# Nanobody variants against a Flammeovirga ComF family protein

The target is a ComF family protein from Flammeovirga.

Target sequence: MLTLSKVFNSICYTIFPPTCLHCEELLRSGEEYLYFSCYAELPLNNGSWISPQQNNIRDRLDQEVNMATSLFFYTSDNIVQSLIHHLKYKDLPKIGAWMVDHFVFPCDSIYSKSIDLITSIPLHPKKQKQRGYNQLDKFCERLSKRWDVQYDPEVLIRKKHSTSQTKKSKIERLKSLEGVFEINASKRKNIQKKHILIIDDVITTGSTIKSVTYLLKEGGVNDVSILSMSVVF

Starting nanobody (both chains numbered sequentially): QVQLQESGGGLVQAGGSLRLSCAASGSNFEYLIAGWYRQAPGKQREFVAISYFEHEYYAGSVKGRFTISRDNAKNTVYLQMNSLEPEDTAVYYCNVRDGLDRYWGQGTQVTVSA

Folding the sequences together gives this model.
């Protein structure tokens, strides 16, 4: 028979000591999410902040966005993968706000006076139900507060129905990528002639961003920029 | 292609102070995580302090005695070391991380005599 003391100690040991999301070392006073050696190892994408109009992210997007920035480089098994994994799957949405508080201030001069509206890539409806939150919301809400710029997560929505995609033009193929998107009709007036900042967690090929950028521009948006938490190197 | 040059090491009596400097070549130092590490003879290199914009972190053994600071106009990070103890004797290395690359200086010797 397990004693109440043994059950309590097992629960307390597994729950209470805060540990690094990457290396599992116990966190010290003043540390959040990352042990200091892991914090020091963060692969910041400072090149994108220095040259937001001329960088590898913008090249990957075929120069179709005005400015392209990311906080980090994402590689397999790095610290950033650990952060993103916990953000998505471990019920730690406040990591997004922590990222803003620690790493966004180089972007203040880039975006705070040039962006009219912040929006995010919508989560697939199935994952929204399973997760109970959009992993981008805390990040975007914190940016909205920081820059005094409206955040509207509902500018883009996923279509509920798709058709066969086997013989499509390049433009139609871009629109058909990854759960086809459309502009929310109730938001169409509010986006006219604006500079919209799209937020995403990981840029891989950039196909999703290119697709929604085309859609927004056809919908009357003046400029589109991107800030992602990370970009695959 | 960041090159780092440490200076300010030397011999000091216990209780004394030293200020280390690390000058970085290249541009955009203000966007880099910069730090200090140290290696005593026969031991592994250990973390001392890091600086990134308004954020500073210290090893427990130096907190309250050492202060990291930076001058971005000079591309320089400093380590002010107060109340030095013989256990602080080590080669001190400057480090920066630029994207996926990590750069180290050649080190500066600090020796604290009893």
């Amino acid at each position: 028979m397990l004693t109440l003391s043994k059950v309590f100690n097992s629960i307390c040991y597994t729950i209470f000591p805060p540990t690094c999301l990457h290396c599992e070392e116990l966190l010290r006073s003043g540390e959040e999410y990352l042990y200091f050696s892991c914090y020091a190892e963060l692969p910041l994408n400072n090149g994108s902040w220095i040259s937001p109009q001329q960088n590898n992210i913008r090249d990957r997007l075929d120069q179709e966005v005005n400015m392209a920035t990311s906080l980090f480089f994402y590689t397999s098994d790095n610290i950033v993968q650990s952060l993103i994994h916990h953000l998505k799957y471990k019920d730690l949405p406040k990591i997004g706000a922590w990222m803003v508080d620690h790493f966004v201030f180089p972007c203040d001069s880039i975006y705070s006076k040039s962006i009219d509206l912040i929006t995010s890539i919508p989560l697939h409806p199935k994952k929204q139900k399973q997760r109970g939150y959009n992993q981008l919301d805390k990040f975007c809400e914190r940016l909205s507060k920081r820059w005094d710029v409206q955040y509207d997560p509902e500018v883009l929505i996923r279509k509920k129905h798709s058709t066969s995609q086997t013989k499509k033009s390049k433009i139609e193929r871009l629109k058909s990528l990854e759960g086809v998107f459309e502009i929310n009709a109730s938001k169409r007036k509010n986006i006219q002639k604006k500079h919209i900042l799209i937020i995403d967690d990981v840029i891989t090929t950039g196909s999703t961003i290119k697709s929604v950028t085309y859609l927004l521009k056809e919908g009357g948006v003046n400029d589109v920029s991107i800030l992602s938490m990370s970009v695959v190197f | 292609q960041v090159q780092l040059q440490e200076s300010g090491g030397g011999l000091v009596q216990a209780g004394g102070s030293l200020r280390l400097s690390c000058a970085a070549s290249g541009s955009n130092f203000e966007y880099l995580i910069a730090g200090w590490y140290r290696q005593a003879p026969g031991k592994q290199r250990e973390f001392v302090a890091i600086s990134y914009f308004e954020h500073e972190y210290y090893a427990g053994s130096v907190k309250g005695r050492f202060t990291i600071s930076r001058d971005n106009a000079k591309n320089t990070v400093y380590l002010q070391m107060n109340s030095l103890e013989p256990e602080d004797t080590a080669v001190y290395y400057c480090n920066v991380r630029d994207g996926l690359d990590r750069y180290w200086g050649q080190g500066t010797q600090v020796t604290v005599s009893a």

All structures and binding changes are computed rather than measured, reflecting a model's assessment of each variant's interface.

## 1. Positions 32, 53, 57 and 100

Swapping leucine 32 to alanine, phenylalanine 53 to methionine, tyrosine 57 to tryptophan and leucine 100 to tyrosine greatly reduces predicted binding. No reliable complex emerges, so the cause is unresolved. In the starting design, which remains the template for further swaps, Phe53 rests on target Phe105 and Pro106, Tyr57 on target Glu31 and Tyr39, and Leu100 on target Pro43, Phe73 and Phe233.

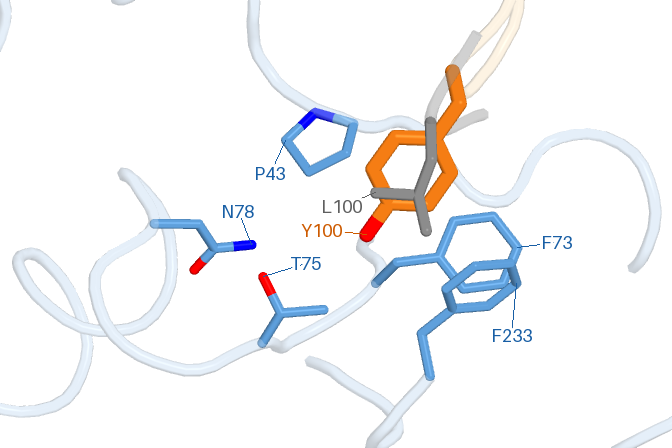
Leucine 100 to tyrosine near target Pro43, Phe73 and Phe233, with the old side chain gray, the new orange and the target blue. Each close-up shows one of several predicted models, with close polar atoms joined by dashes; the text follows the consensus of the predictions, so the two can differ.

## 2. Positions 28 and 50

Asparagine 28 to glutamine with isoleucine 50 to valine is predicted to be tolerated. Gln28 keeps the contact with target Ile50. The shorter Val50 retains target Ala40 but loses Tyr39, which new contacts elsewhere may offset. Neither swap is kept.

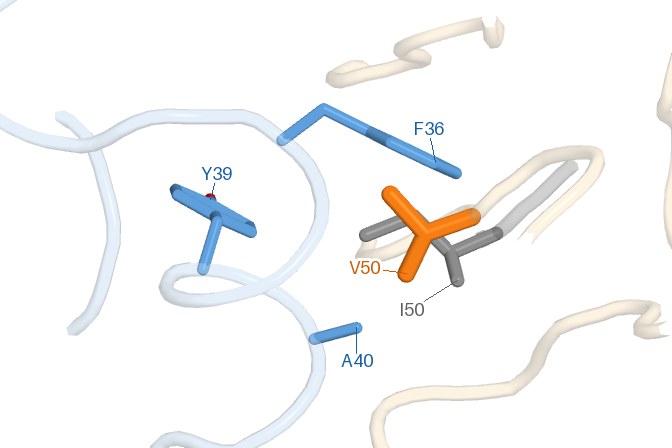
Isoleucine 50 to valine beside target Phe36, Tyr39 and Ala40.

## 3. Positions 53 and 58

With phenylalanine 53 to tyrosine and tyrosine 58 to serine, predicted affinity increases. The CDR2 ring at 53 gives up target Pro106 but stays on Phe105, and its added hydroxyl allows a hydrogen bond to target Arg146. Position 58 only grazes the target before and after. The new bond is a plausible cause, though neither swap is tested alone. Both enter the template.

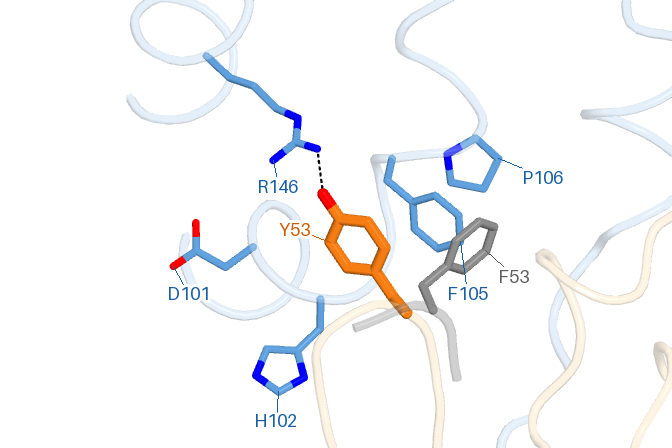
Phenylalanine 53 to tyrosine near target Phe105, Pro106 and Arg146.

## 4. Positions 53, 57, 58 and 100

Tyrosine 53 to glutamine, tyrosine 57 to valine, serine 58 to threonine and leucine 100 to glutamate are together predicted to be severely damaging. The binder finds no dependable placement. Two contacting rings disappear, and a charge replaces the leucine lying against target Phe73 and Phe233; any of these could contribute. The template stands.

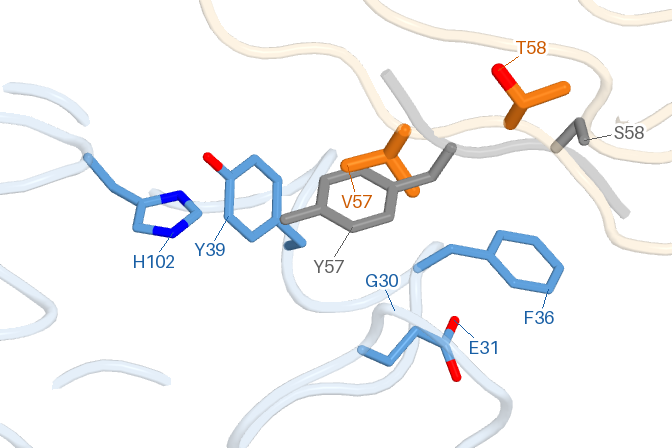
Tyrosine 57 to valine and serine 58 to threonine near target Glu31, Phe36 and Tyr39.

## 5. Positions 31, 58, 99 and 102

Predicted affinity falls sharply for tyrosine 31 to glycine, serine 58 to asparagine, glycine 99 to alanine and arginine 102 to glycine. The modelled complex is too uncertain to interpret. The swaps remove the ring covering target Trp49, Ile50, Phe105 and Pro106, and an arginine's salt bridge to target Glu41, both potentially costly losses. None is retained.

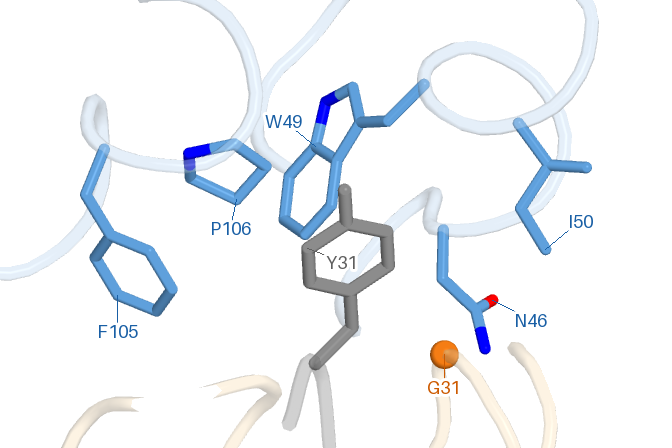
Tyrosine 31 to glycine beside target Trp49, Ile50, Phe105 and Pro106.

## 6. Positions 52, 53, 58 and 59

The variant combining tyrosine 52 to phenylalanine, tyrosine 53 to proline, serine 58 to arginine and alanine 59 to tyrosine is inferior by the score. Phe52 loses target Phe105, Pro53 cannot bond to target Arg146, and Arg58 finds no stable partner. Binder Tyr31 also loses much of its packing. These losses apparently outweigh gains such as Tyr59's hydrogen bond to target Glu31, and the template is unchanged.

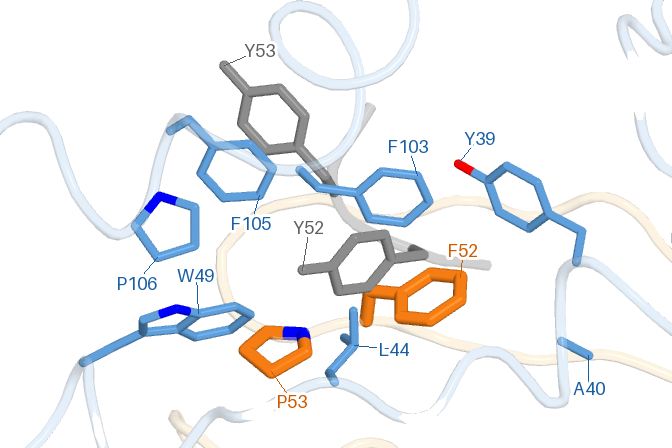
Tyrosine 52 to phenylalanine and tyrosine 53 to proline near target Leu44, Phe103 and Phe105.

## 7. Position 97

Arginine 97 to lysine, in CDR3, improves predicted binding. Lysine preserves the packing and salt bridge with target Glu41 but drops arginine's hydrogen bonds to the backbone of target Glu41 and Leu42. The contacts do not explain the gain, although the slimmer cation may fit more easily. Lys97 joins the template.

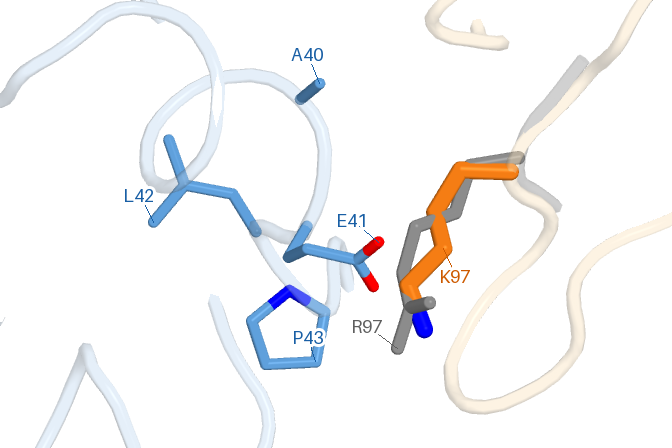
Arginine 97 to lysine beside target Glu41 and Leu42.

## 8. Positions 31, 52, 53 and 99

Tyrosine 31 to phenylalanine, tyrosine 52 to threonine, tyrosine 53 to methionine and glycine 99 to lysine give much lower predicted affinity. Thr52 reaches only target Tyr39, abandoning Leu44, Phe103 and Phe105, while Met53 loses target Phe105 and Arg146. Lys99 meets target Phe73, and binder Glu54 pairs with target Arg146 but approaches the like-charged Asp108. Lost aromatic packing probably contributes, and the variant is discarded.

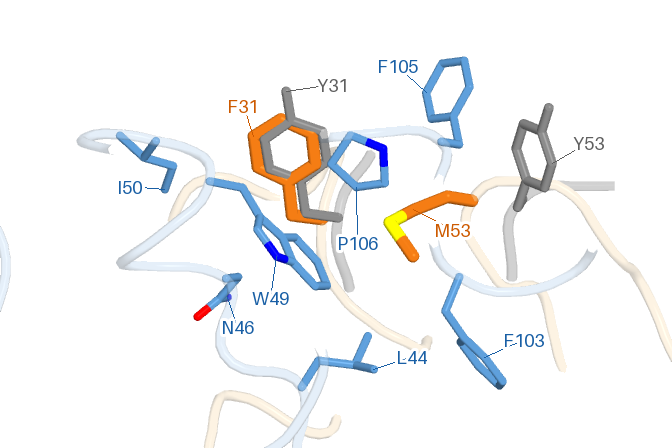
Tyrosine 31 to phenylalanine and tyrosine 53 to methionine near target Trp49, Phe105 and Pro106.

## 9. Position 99

Glycine 99 to histidine reduces predicted binding. Glycine lies lightly against target Leu42, Pro43, Leu44, Asn46 and Phe73, whereas histidine hydrogen-bonds to Asn46 and presses on Phe73. A decline despite firmer contacts suggests that this CDR3 position needs glycine's small size or backbone flexibility. The template keeps Gly99.

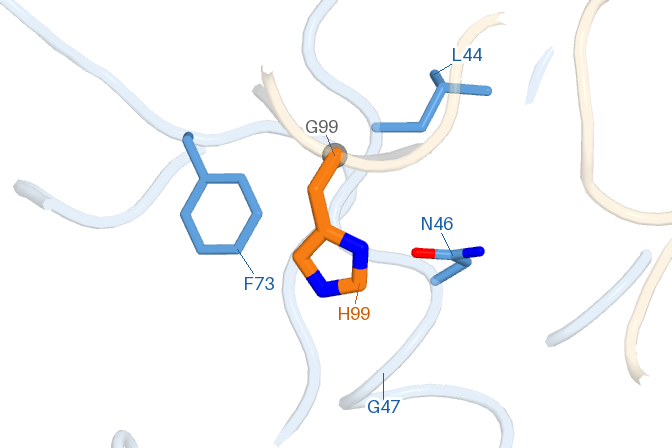
Glycine 99 to histidine near target Leu44, Asn46 and Phe73.

## 10. Position 28

For asparagine 28 to phenylalanine, predicted binding is essentially unchanged. The ring meets target Ile50, as asparagine and glutamine do, and binder Tyr31 gains a backbone hydrogen bond to target Asn46. This CDR1 position appears permissive. The swap is not adopted here.

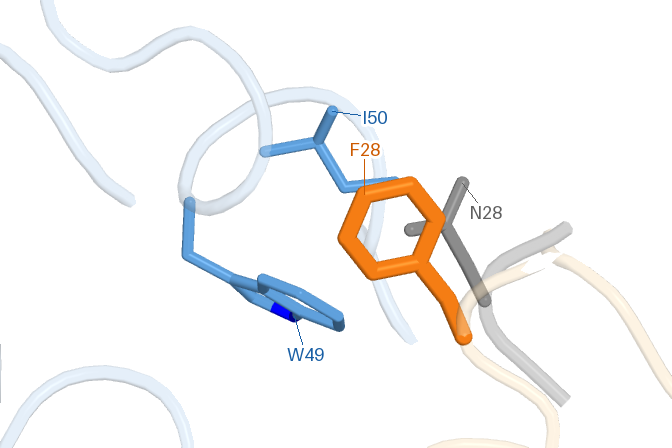
Asparagine 28 to phenylalanine beside target Trp49 and Ile50.

## 11. Positions 31, 52, 57 and 99

Combining tyrosine 31 to phenylalanine, tyrosine 52 to isoleucine, tyrosine 57 to arginine and glycine 99 to arginine is predicted to be highly damaging. No credible binding mode results. The variant strips CDR2 of the rings contacting target Leu44, Phe103, Phe36 and Tyr39, and replaces the apparently sensitive glycine. These effects cannot be separated, and the template stays.

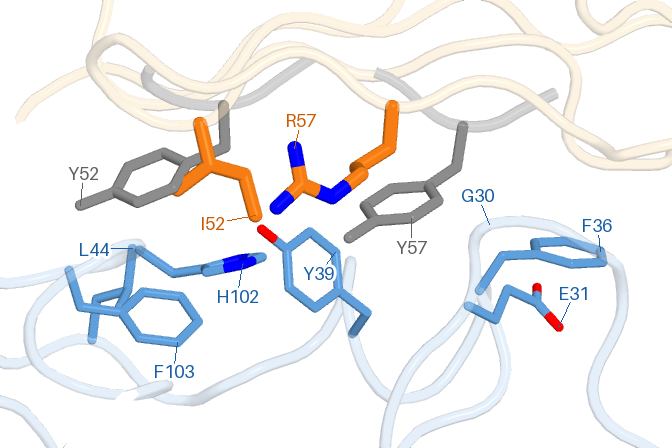
Tyrosine 57 to arginine and tyrosine 52 to isoleucine near target Phe36, Tyr39, Leu44 and Phe103.

## 12. Positions 28, 30, 31 and 98

Asparagine 28 to phenylalanine, glutamate 30 to tyrosine, tyrosine 31 to methionine and aspartate 98 to tyrosine are jointly predicted to be advantageous. Tyr30 lies against target Phe105, which glutamate only brushed. Met31 relinquishes that residue but keeps target Trp49, Ile50 and Pro106, and its backbone bonds to target Asn46. Tyr98 trades aspartate's hydrogen bond to target Asn46 for packing on Asn46, Gly47 and Ile50.

Broader nonpolar coverage may explain the gain. Phe28 alone is neutral, and the other swaps are not isolated. All four enter the template.

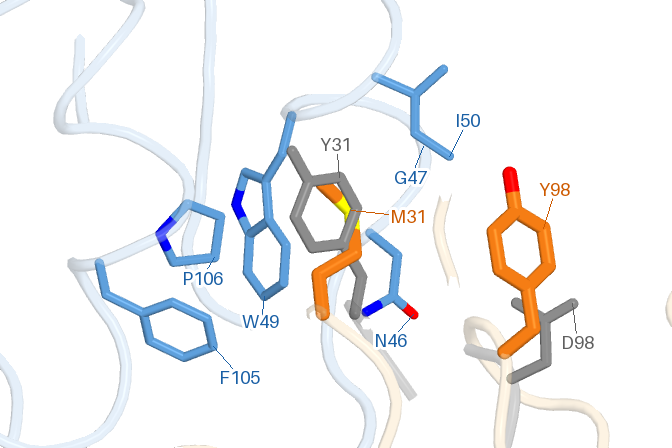
Tyrosine 31 to methionine and aspartate 98 to tyrosine near target Asn46, Gly47, Trp49 and Ile50.

## 13. Positions 33 and 99

With isoleucine 33 to tryptophan and glycine 99 to methionine, predicted affinity decreases steeply. The complex cannot be modelled with confidence. In the template, Ile33 sits against target Ala40 and Leu44, and Gly99's backbone bonds to target Asn46. Added bulk could disrupt either site, and neither swap is carried forward.

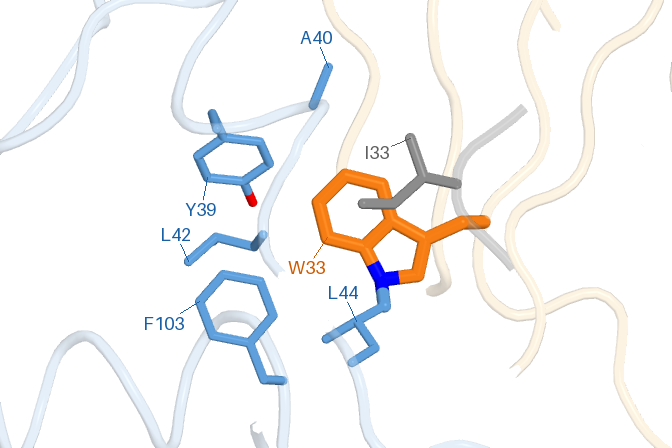
Isoleucine 33 to tryptophan near target Ala40 and Leu44.

## 14. Position 33

Isoleucine 33 to leucine leaves predicted affinity about the same. Leucine keeps target Ala40 and exchanges Leu44 for Tyr39, suggesting that an aliphatic side chain of equal size serves equally well. The template retains Ile33.

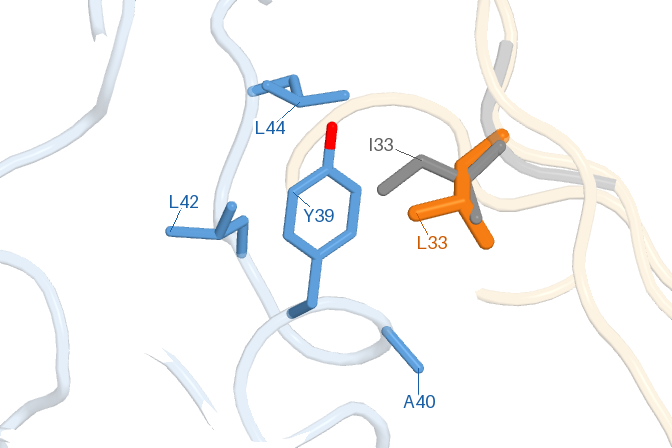
Isoleucine 33 to leucine beside target Tyr39, Ala40 and Leu44.

## 15. Positions 33 and 98

Isoleucine 33 to lysine with tyrosine 98 to aspartate is far inferior by the score. Lys33 bonds to the backbone of target Leu42 but brings a charge against nonpolar Ala40 and Leu44. Asp98 recovers its hydrogen bond to target Asn46 while forfeiting tyrosine's packing, and binder Met31 loses its backbone bond. Burying a charge and losing the ring may both matter. The template is retained.

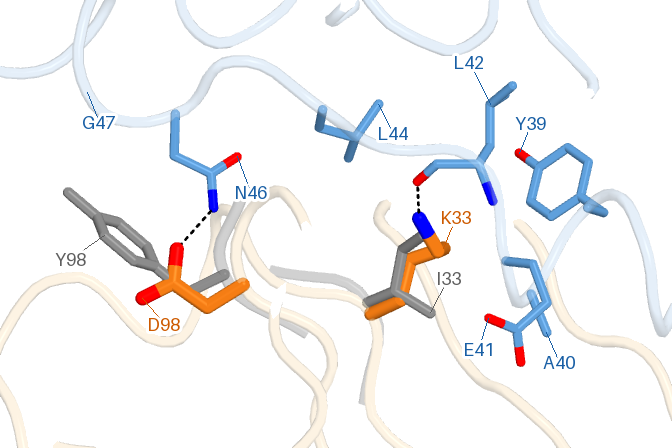
Isoleucine 33 to lysine and tyrosine 98 to aspartate near target Ala40, Leu42, Leu44 and Asn46.

## 16. Positions 33, 58, 99 and 102

Predicted binding is greatly reduced by isoleucine 33 to alanine, serine 58 to leucine, glycine 99 to arginine and arginine 102 to lysine. No trustworthy structure is obtained. The swaps shrink a hydrophobic contact, replace Gly99 and alter the arginine that engages target Glu41 and the Ala40 backbone. No single cause can be assigned, and the variant is dropped.

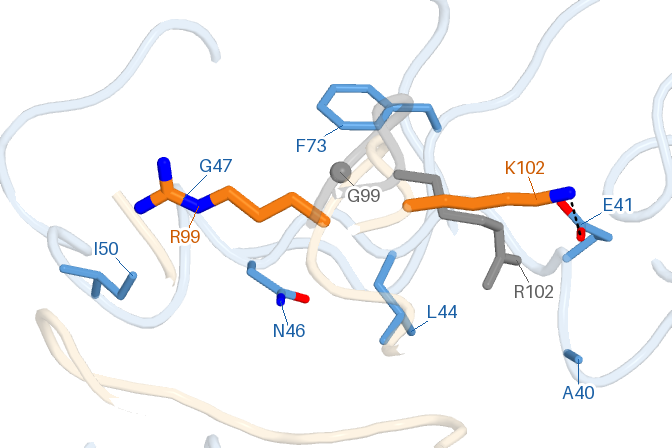
Glycine 99 to arginine and arginine 102 to lysine near target Ala40, Glu41 and Asn46.

## Final design and target preferences

Variant 12 is the best design, with a confidently modelled interface and far higher predicted affinity than the start. It carries Phe28, Tyr30, Met31, Tyr53, Ser58, Lys97 and Tyr98.

Final sequence: QVQLQESGGGLVQAGGSLRLSCAASGSFFYMLIAGWYRQAPGKQREFVAISYYEHEYSAGSVKGRFTISRDNAKNTVYLQMNSLEPEDTAVYYCNVKYGLDRYWGQGTQVTVSA

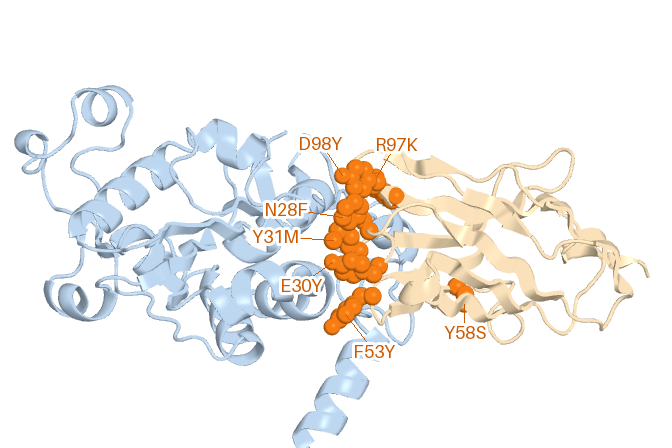
The final complex, with the target pale blue, the binder pale orange and side chains differing from the start as orange spheres.

The predictions favor broad aromatic and aliphatic coverage of this target. Binder Tyr30, Tyr52 and Tyr53 surround target Phe105, with Tyr53 also bonding to target Arg146. Met31 and Tyr98 cover the target's Asn46–Ile50 stretch, Tyr57 and framework Phe47 meet target Phe36, and Leu100 rests on target Phe73 and Phe233. Near target Glu41, the favored arrangement is cationic, with lysine preferred at 97 and Arg102 supplying the final salt bridge. Position 33 suits isoleucine or leucine, while 28 accepts varied side chains.

The clearest thing to avoid is replacing Gly99: every variant doing so has lower predicted affinity, although only histidine is tested alone. Removing CDR2 rings or placing charges at 33 or 100 also appears unfavorable, but that evidence comes only from combined swaps.